# Side-chain changes in a minibinder against a MaoC-like domain-containing protein

The target was a MaoC-like domain-containing protein.

Target sequence: MLTVSREELDSYIGKDLPPSDWLTIDQEQINAFADATLDHQFIHVDPEKAALTPFGTTIAHGYLTLSLISYFLGECGIAPGNVQMAVNYGTDKVRFLEPVKVNSEIRCVARLLAVREKKPGQVLTTTRMTVEVKGSETPALIADILSLFICDNN

Starting binder sequence: MSFEDRLFIAILSAIKEYGIKDFHIQHSAFSLYGNLERKMKKAGGKEKEEVVEEFRKKVKDYFKNYPDIYERYFGKNQ

Structure prediction before any mutation:
């Protein structure tokens, strides 16, 4: 997480931040997400049947990839200084563009799109999170993440 | 061949024969199959026939743009 002063934050609007490290998505993680979300569709959890499809293998749930943005925000996101609490305020414009096959490597690139102060000490950011797949020109997912930062002493 | 097996093979045939490359179209088709499979696994005896009847309309609607595939796997003579 890149932490900057509230004053510096606006200067990052429109800029891509350094990408996260690559993360491998394995079948064990996909199966755990299936259990947690009660989504055991064969394309995610049945390697033998998935191998018969054009995907050739199991694929991650689109919502697993979206859910990992919480992790990626910590790796490659941006925040103002003196944050006491960060709140998942919402998401906009989620697009699932390409499947993430099992054992693929993914990473995230963050772009700050907007900064708004809701109230003194409450900073709302909109950050475009682009999930890239190693070896693919098309990202797996793009989402605009709305983060509300409750800052101390403002 | 079971109704669910015919659906799976029909999806593969449509993808191959119509050159379907779009991920969302492919995924949507296999989600239709996956929903059928899930409901069939939960259904007991007579409930299985009700699930098949529910899905006959959905399958017909899905394959309206692939009428040769539909007739091949879901036509009256199968």
């Amino acid at each position: 997480m890149l932490t900057v002063s509230r004053e510096e934050l606006d200067s990052y609007i429109g800029k891509d931040l350094p990408p996260s490290d690559w993360l491998t998505i394995d079948q064990e993680q996909i199966n755990a997400f299936a259990d947690a979300t009660l989504d055991h569709q064969f394309i995610h959890v049945d390697p033998e049947k998935a191998a018969l499809t054009p995907f050739g293998t199991t694929i991650a749930h689109g919502y697993l990839t979206l859910s990992l943005i919480s992790y990626f925000l910590g790796e490659c996101g941006i925040a103002p200084g003196n944050v006491q609490m960060a709140v998942n305020y919402g998401t906009d414009k989620v697009r699932f563009l390409e499947p993430v096959k099992v054992n693929s490597e993914i990473r995230c690139v963050a772009r700050l799109l907007a900064v708004r102060e809701k109230k003194p000490g409450q900073v709302l950011t909109t950050t475009r999170m682009t999930v890239e797949v190693k070896g693919s020109e098309t990202p797996a997912l793009i989402a605009d993440i709305l983060s509300l930062f409750i800052c101390d002493n403002n | 061949m079971s109704f669910e097996d015919r659906l799976f093979i029909a999806i593969l045939s449509a993808i191959k024969e119509y050159g379907i490359k779009d991920f969302h179209i492919q995924h949507s088709a296999f989600s239709l199959y996956g929903n059928l499979e899930r409901k069939m696994k939960k259904a007991g005896g007579k409930e299985k026939e009700e699930v098949v009847e529910e899905f006959r309309k959905k399958v017909k609607d899905y394959f309206k743009n692939y009428p040769d595939i539909y007739e091949r796997y879901f036509g009256k003579n199968q």

Every structure and binding outcome described here was computed, not measured.

## 1. F23I

The F23I variant ranked far lower than the starting design. In the binder's second helix, F23 had rested against target F55, E98 and P99. With isoleucine there, the binder could not be placed reliably. Hydrophobicity alone was apparently insufficient, and the reach or flat face of the ring may have mattered.

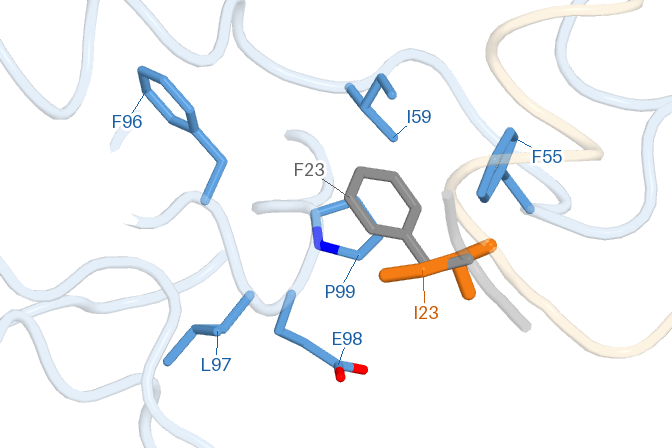
F23I beside target F55, I59 and F96 to P99, with the old side chain in gray, the new one in orange and target residues in blue. Dashes in these pictures mark polar contacts in a single prediction; some don't hold up in repeat predictions, and the text doesn't count them.

## 2. F30N

With F30N, the modelled interaction became much weaker. Binder F30, also in helix 2, had lain against target F42, T53 and P54, and the variant had no dependable binding geometry. A small polar amide was probably a poor substitute for a ring on this largely nonpolar surface.

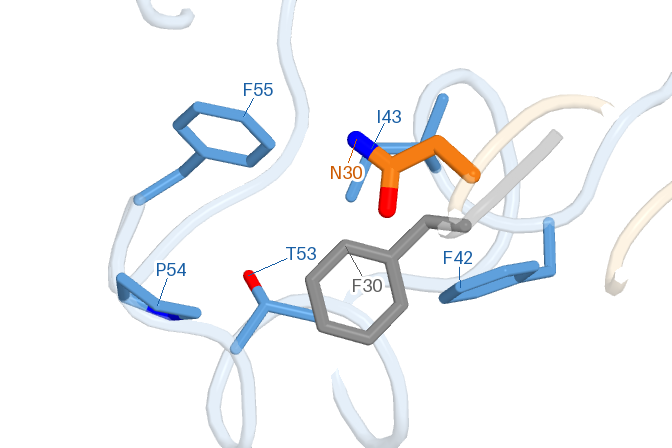
F30N, laid onto the earlier design's pose, with target F42, I43, T53, P54 and F55.

## 3. F23V + E37D

The variant F23V + E37D ranked lower than the incumbent, still the starting design. Binder V23 reached target F55 and P99 but not E98. Shortening binder E37 to aspartate removed a salt bridge to target K49, and binder Y33 lost its hydrogen bond to that lysine. Either change could have been responsible, and the contacts did not explain why this variant suffered less than F23I.

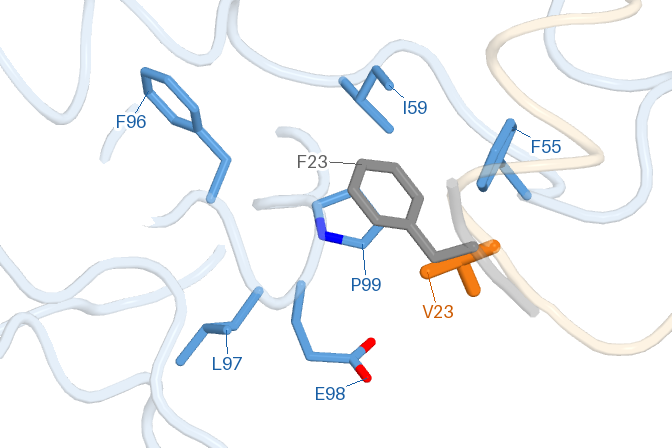
F23V with target F55, I59 and F96 to P99.

## 4. H27M

H27M made the modelled interaction stronger. In helix 2, binder H27 had only grazed target F55 and I59, whereas methionine settled against both and also reached I43. A flexible, nonpolar side chain probably suited this hydrophobic cluster better than a polar imidazole. The variant became the incumbent.

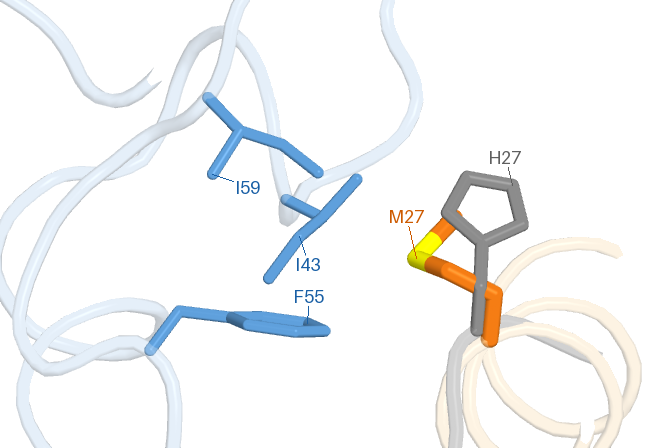
H27M with target I43, F55 and I59.

## 5. F23Y + Q26L

Together, F23Y + Q26L ranked higher than the incumbent. Binder Y23 kept the phenylalanine's contacts with target F55, L97, E98 and P99 and added F96. One helical turn away, binder L26 met target P54 and F55, where glutamine had met only P54. Binder F30 also exchanged target P54 for I43 and F55.

Fuller nonpolar coverage of target F55 was a plausible cause, although neither change could be credited alone. Both were carried forward.

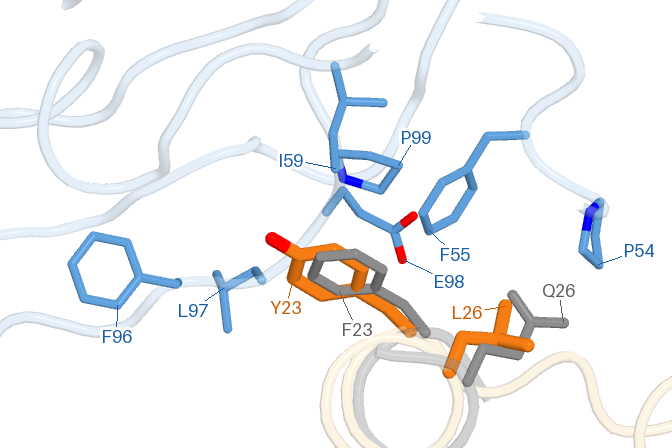
F23Y + Q26L with target P54, F55, I59 and F96 to P99.

## 6. Y23W

Y23W sharply weakened the modelled interaction. The binder's tryptophan formed a hydrogen bond to the backbone of target L97 but lost F55. Binder F30 slipped from target I43 and F55 back to P54, and binder L12 lost target L52, while binder N35 gained a hydrogen bond to target Q41. The larger ring seemed to disturb the packing more than two new hydrogen bonds could offset.

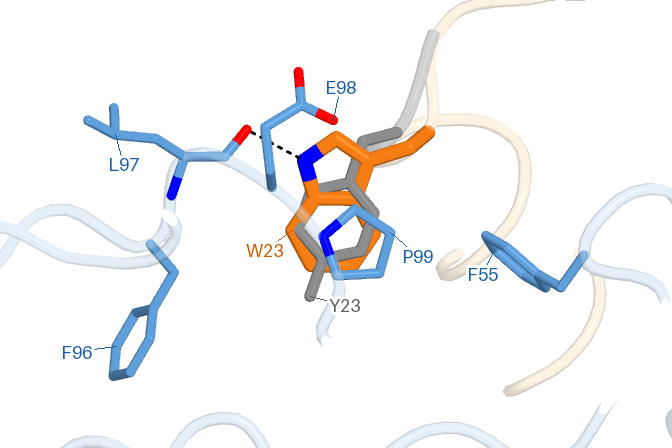
Y23W with target F55 and F96 to P99.

## 7. M1Q

M1Q left the ranking essentially unchanged. Neither residue made a persistent target contact from the binder's N-terminal loop, consistent with a position outside the interface. The incumbent was retained.

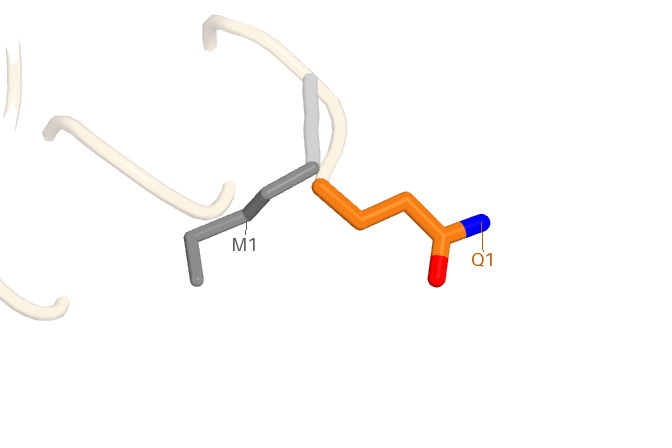
M1Q, with no target residue close enough to be drawn.

## 8. Y23F + L26E

The combination Y23F + L26E ranked far lower. Binder F23 lacked the tyrosine's contact with target F96, while binder E26 still lay against target P54 and F55. Binder F30 traded target I43 and F55 for P54, binder L12 lost target L52, and binder M27 gained contact with target I43. Because earlier incumbents had tolerated F23, a carboxylate against nonpolar rings was the likelier problem, though it was not tested alone.

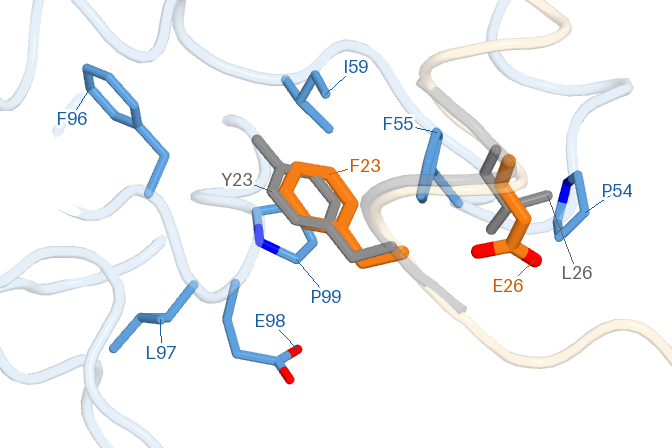
Y23F + L26E with target P54, F55, I59 and F96 to P99.

## 9. L26F

For L26F, the modelled interaction was much weaker. The binder's new ring touched target P54 and F55 just as leucine had, but binder F30, one turn along, lost target I43 and F55. Extra bulk at position 26 may have kept this neighbor from seating fully.

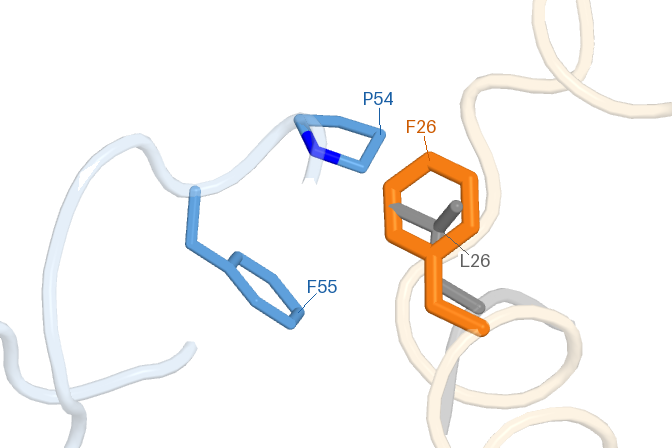
L26F with target P54 and F55.

## 10. G34S + E37Q

G34S + E37Q strengthened the modelled interaction. Farther along helix 2, binder S34 made firm contact with target Q41, which glycine had only brushed. Binder position 37 remained marginally in touch with target F42 and K49, since the starting salt bridge was already absent in the incumbent. A small polar side chain beside the target's glutamine may have helped, but the two effects were not separated. Both changes entered the incumbent.

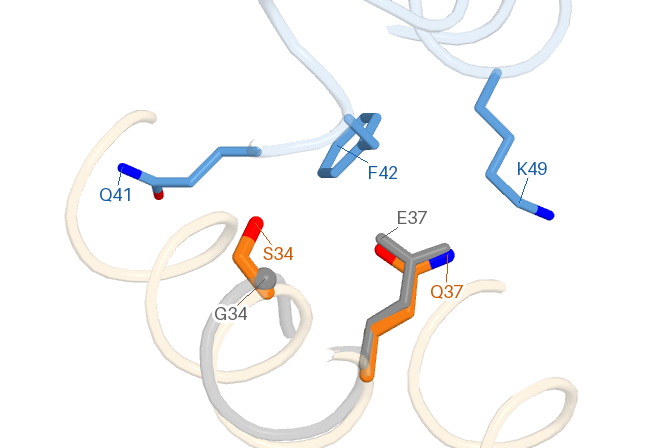
G34S + E37Q with target Q41, F42 and K49.

## 11. A14M + S34G

A14M + S34G ranked below the incumbent. Binder position 14, in helix 1, had no lasting target contact with either side chain. Restoring glycine at binder position 34 loosened the contact with target Q41, and binder L12 lost target T53. This supported a contribution from the serine, although an indirect effect of the methionine could not be excluded.

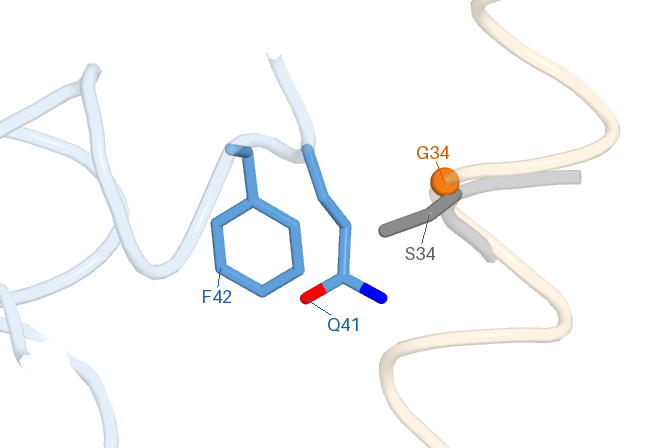
S34G with target Q41 and F42.

## 12. L12F

The L12F variant fell far down the ranking. From helix 1, binder L12 had bridged target L52 and T53, but phenylalanine retained only L52. The rigid ring presumably fitted this spot less well than leucine's branched tip.

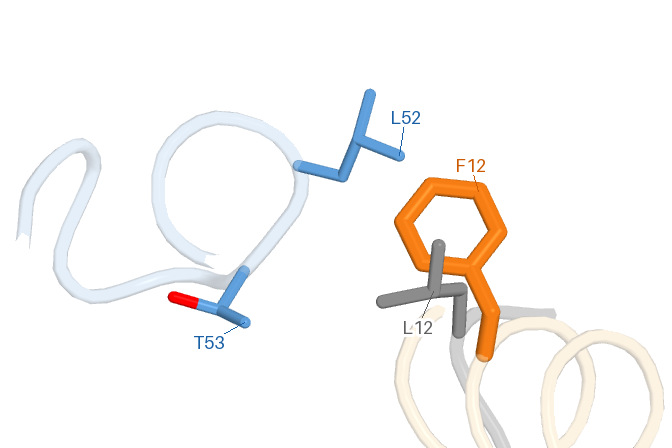
L12F with target L52 and T53.

## 13. Y23P + Q37D

Y23P + Q37D produced a much weaker modelled interaction. Binder P23 touched only target P99, giving up F55, L97 and E98, and binder D37 had no steady partner. Binder F30 again moved from target I43 and F55 to P54, and binder L12 lost target T53. Proline lacks the ring's reach and can distort a helix, making it the more likely cause, though the aspartate may have contributed.

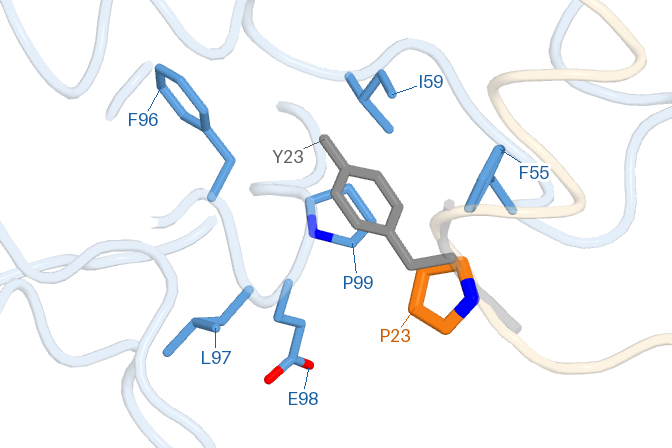
Y23P with target F55, I59 and F96 to P99.

## 14. L26K

L26K ranked far below the incumbent. Binder L26 had covered target P54 and F55, and with lysine no trustworthy complex was predicted. Alongside the earlier glutamate variant, this suggested that the site disfavored charge of either sign.

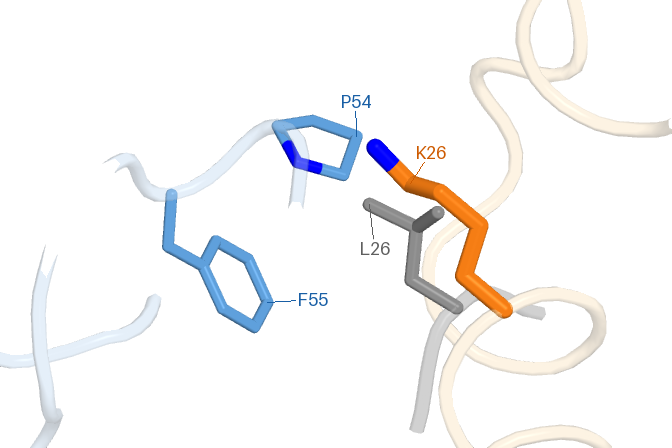
L26K, laid onto the earlier design's pose, with target P54 and F55.

## 15. M27S + Y33H

Under M27S + Y33H, the modelled interaction weakened greatly. Binder M27 had contacted target F55 and I59, and binder Y33 had lain along target F42 and K49. The variant's placement was too uncertain to assign new contacts. Both changes reduced nonpolar surface, but their shares of the loss could not be determined.

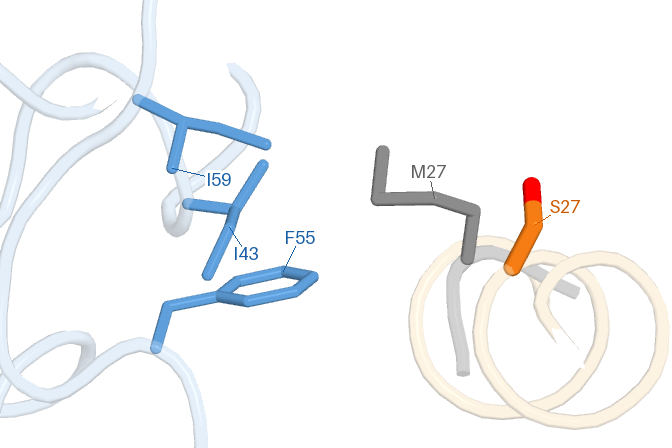
M27S, laid onto the earlier design's pose, with target I43, F55 and I59.

## 16. F8L + L26I

The pair F8L + L26I ranked far lower. In helix 1, binder L8 kept target F42 and K49 but lost L52, while binder I26 kept target F55 but lost P54. Binder F30 also lost target F55. Binder Y33 exchanged its packing against target K49 for a hydrogen bond, and binder S34 gained one to target Q41. As with Y23W, new hydrogen bonds did not appear to compensate for lost packing, though neither change was isolated.

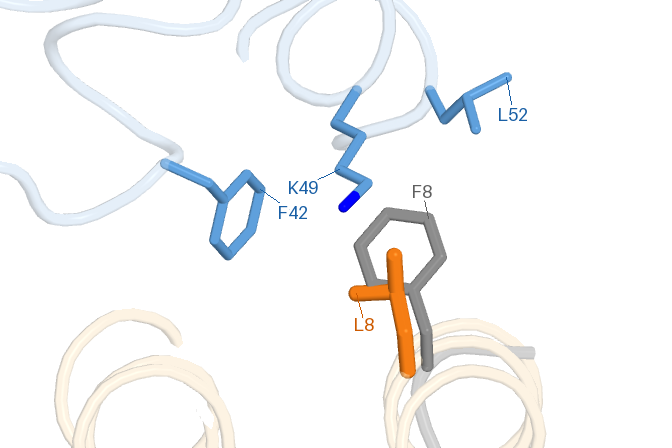
F8L with target F42, K49 and L52.

## 17. L12E + F30L

L12E + F30L left the modelled interaction much weaker. Binder E12 lost target T53 and only skimmed L52, and binder F8 lost target K49. Binder L30 retained all the ring's partners: target F42, I43, T53 and F55. The contacts pointed toward the charge introduced beside target L52, but leucine may also have filled its site less completely.

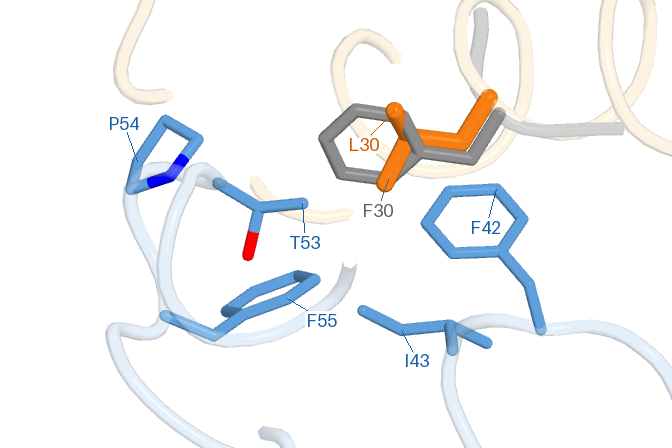
F30L with target F42, I43, T53, P54 and F55.

## Final design and what the predictions favor

The best design was the variant from trial 10, carrying F23Y + Q26L + H27M + G34S + E37Q relative to the start. It ranked far higher than the starting design, and its interface was predicted with confidence.

Final binder sequence: MSFEDRLFIAILSAIKEYGIKDYHILMSAFSLYSNLQRKMKKAGGKEKEEVVEEFRKKVKDYFKNYPDIYERYFGKNQ

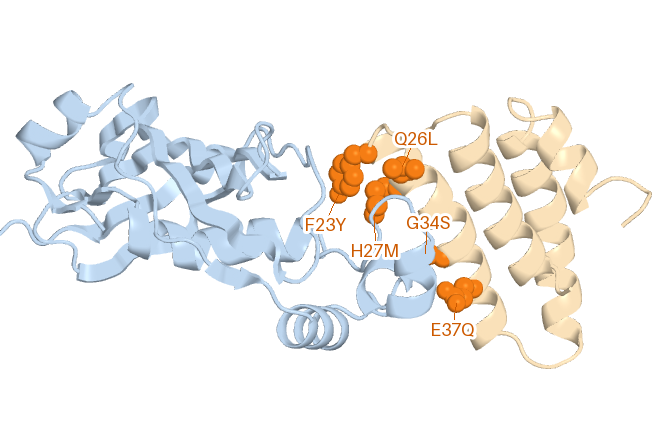
The final complex, with the target in pale blue, the binder in pale orange and side chains that differ from the start as orange spheres.

The predictions favored close, mostly nonpolar packing around target F55, supplied by binder positions 23, 26, 27 and 30 in helix 2. Position 23 did best with a single aromatic ring spanning target F55 and the L97 to P99 loop, tyrosine in the final design. Leucine suited position 26 against target P54 and F55, and methionine suited position 27 against target F55 and I59. Phenylalanine at position 30 covered target F42, I43, T53 and F55.

Around this core, the preferred designs kept binder F8 and Y33 against target F42 and K49, binder L12 against target L52 and T53, and a small serine at position 34 beside target Q41. The support for F8, Y33 and S34 came only from paired changes. Binder I15 touched target P54 and binder H24 hydrogen-bonded to the backbone of target F96, but neither was varied.

The predictions disfavored oversized rings at binder positions 12, 23 and 26, short aliphatic side chains at 23, asparagine at 30 and charge at 26 and probably 12. Added hydrogen bonds did not rescue variants that lost packing, and the starting salt bridge to target K49 appeared dispensable.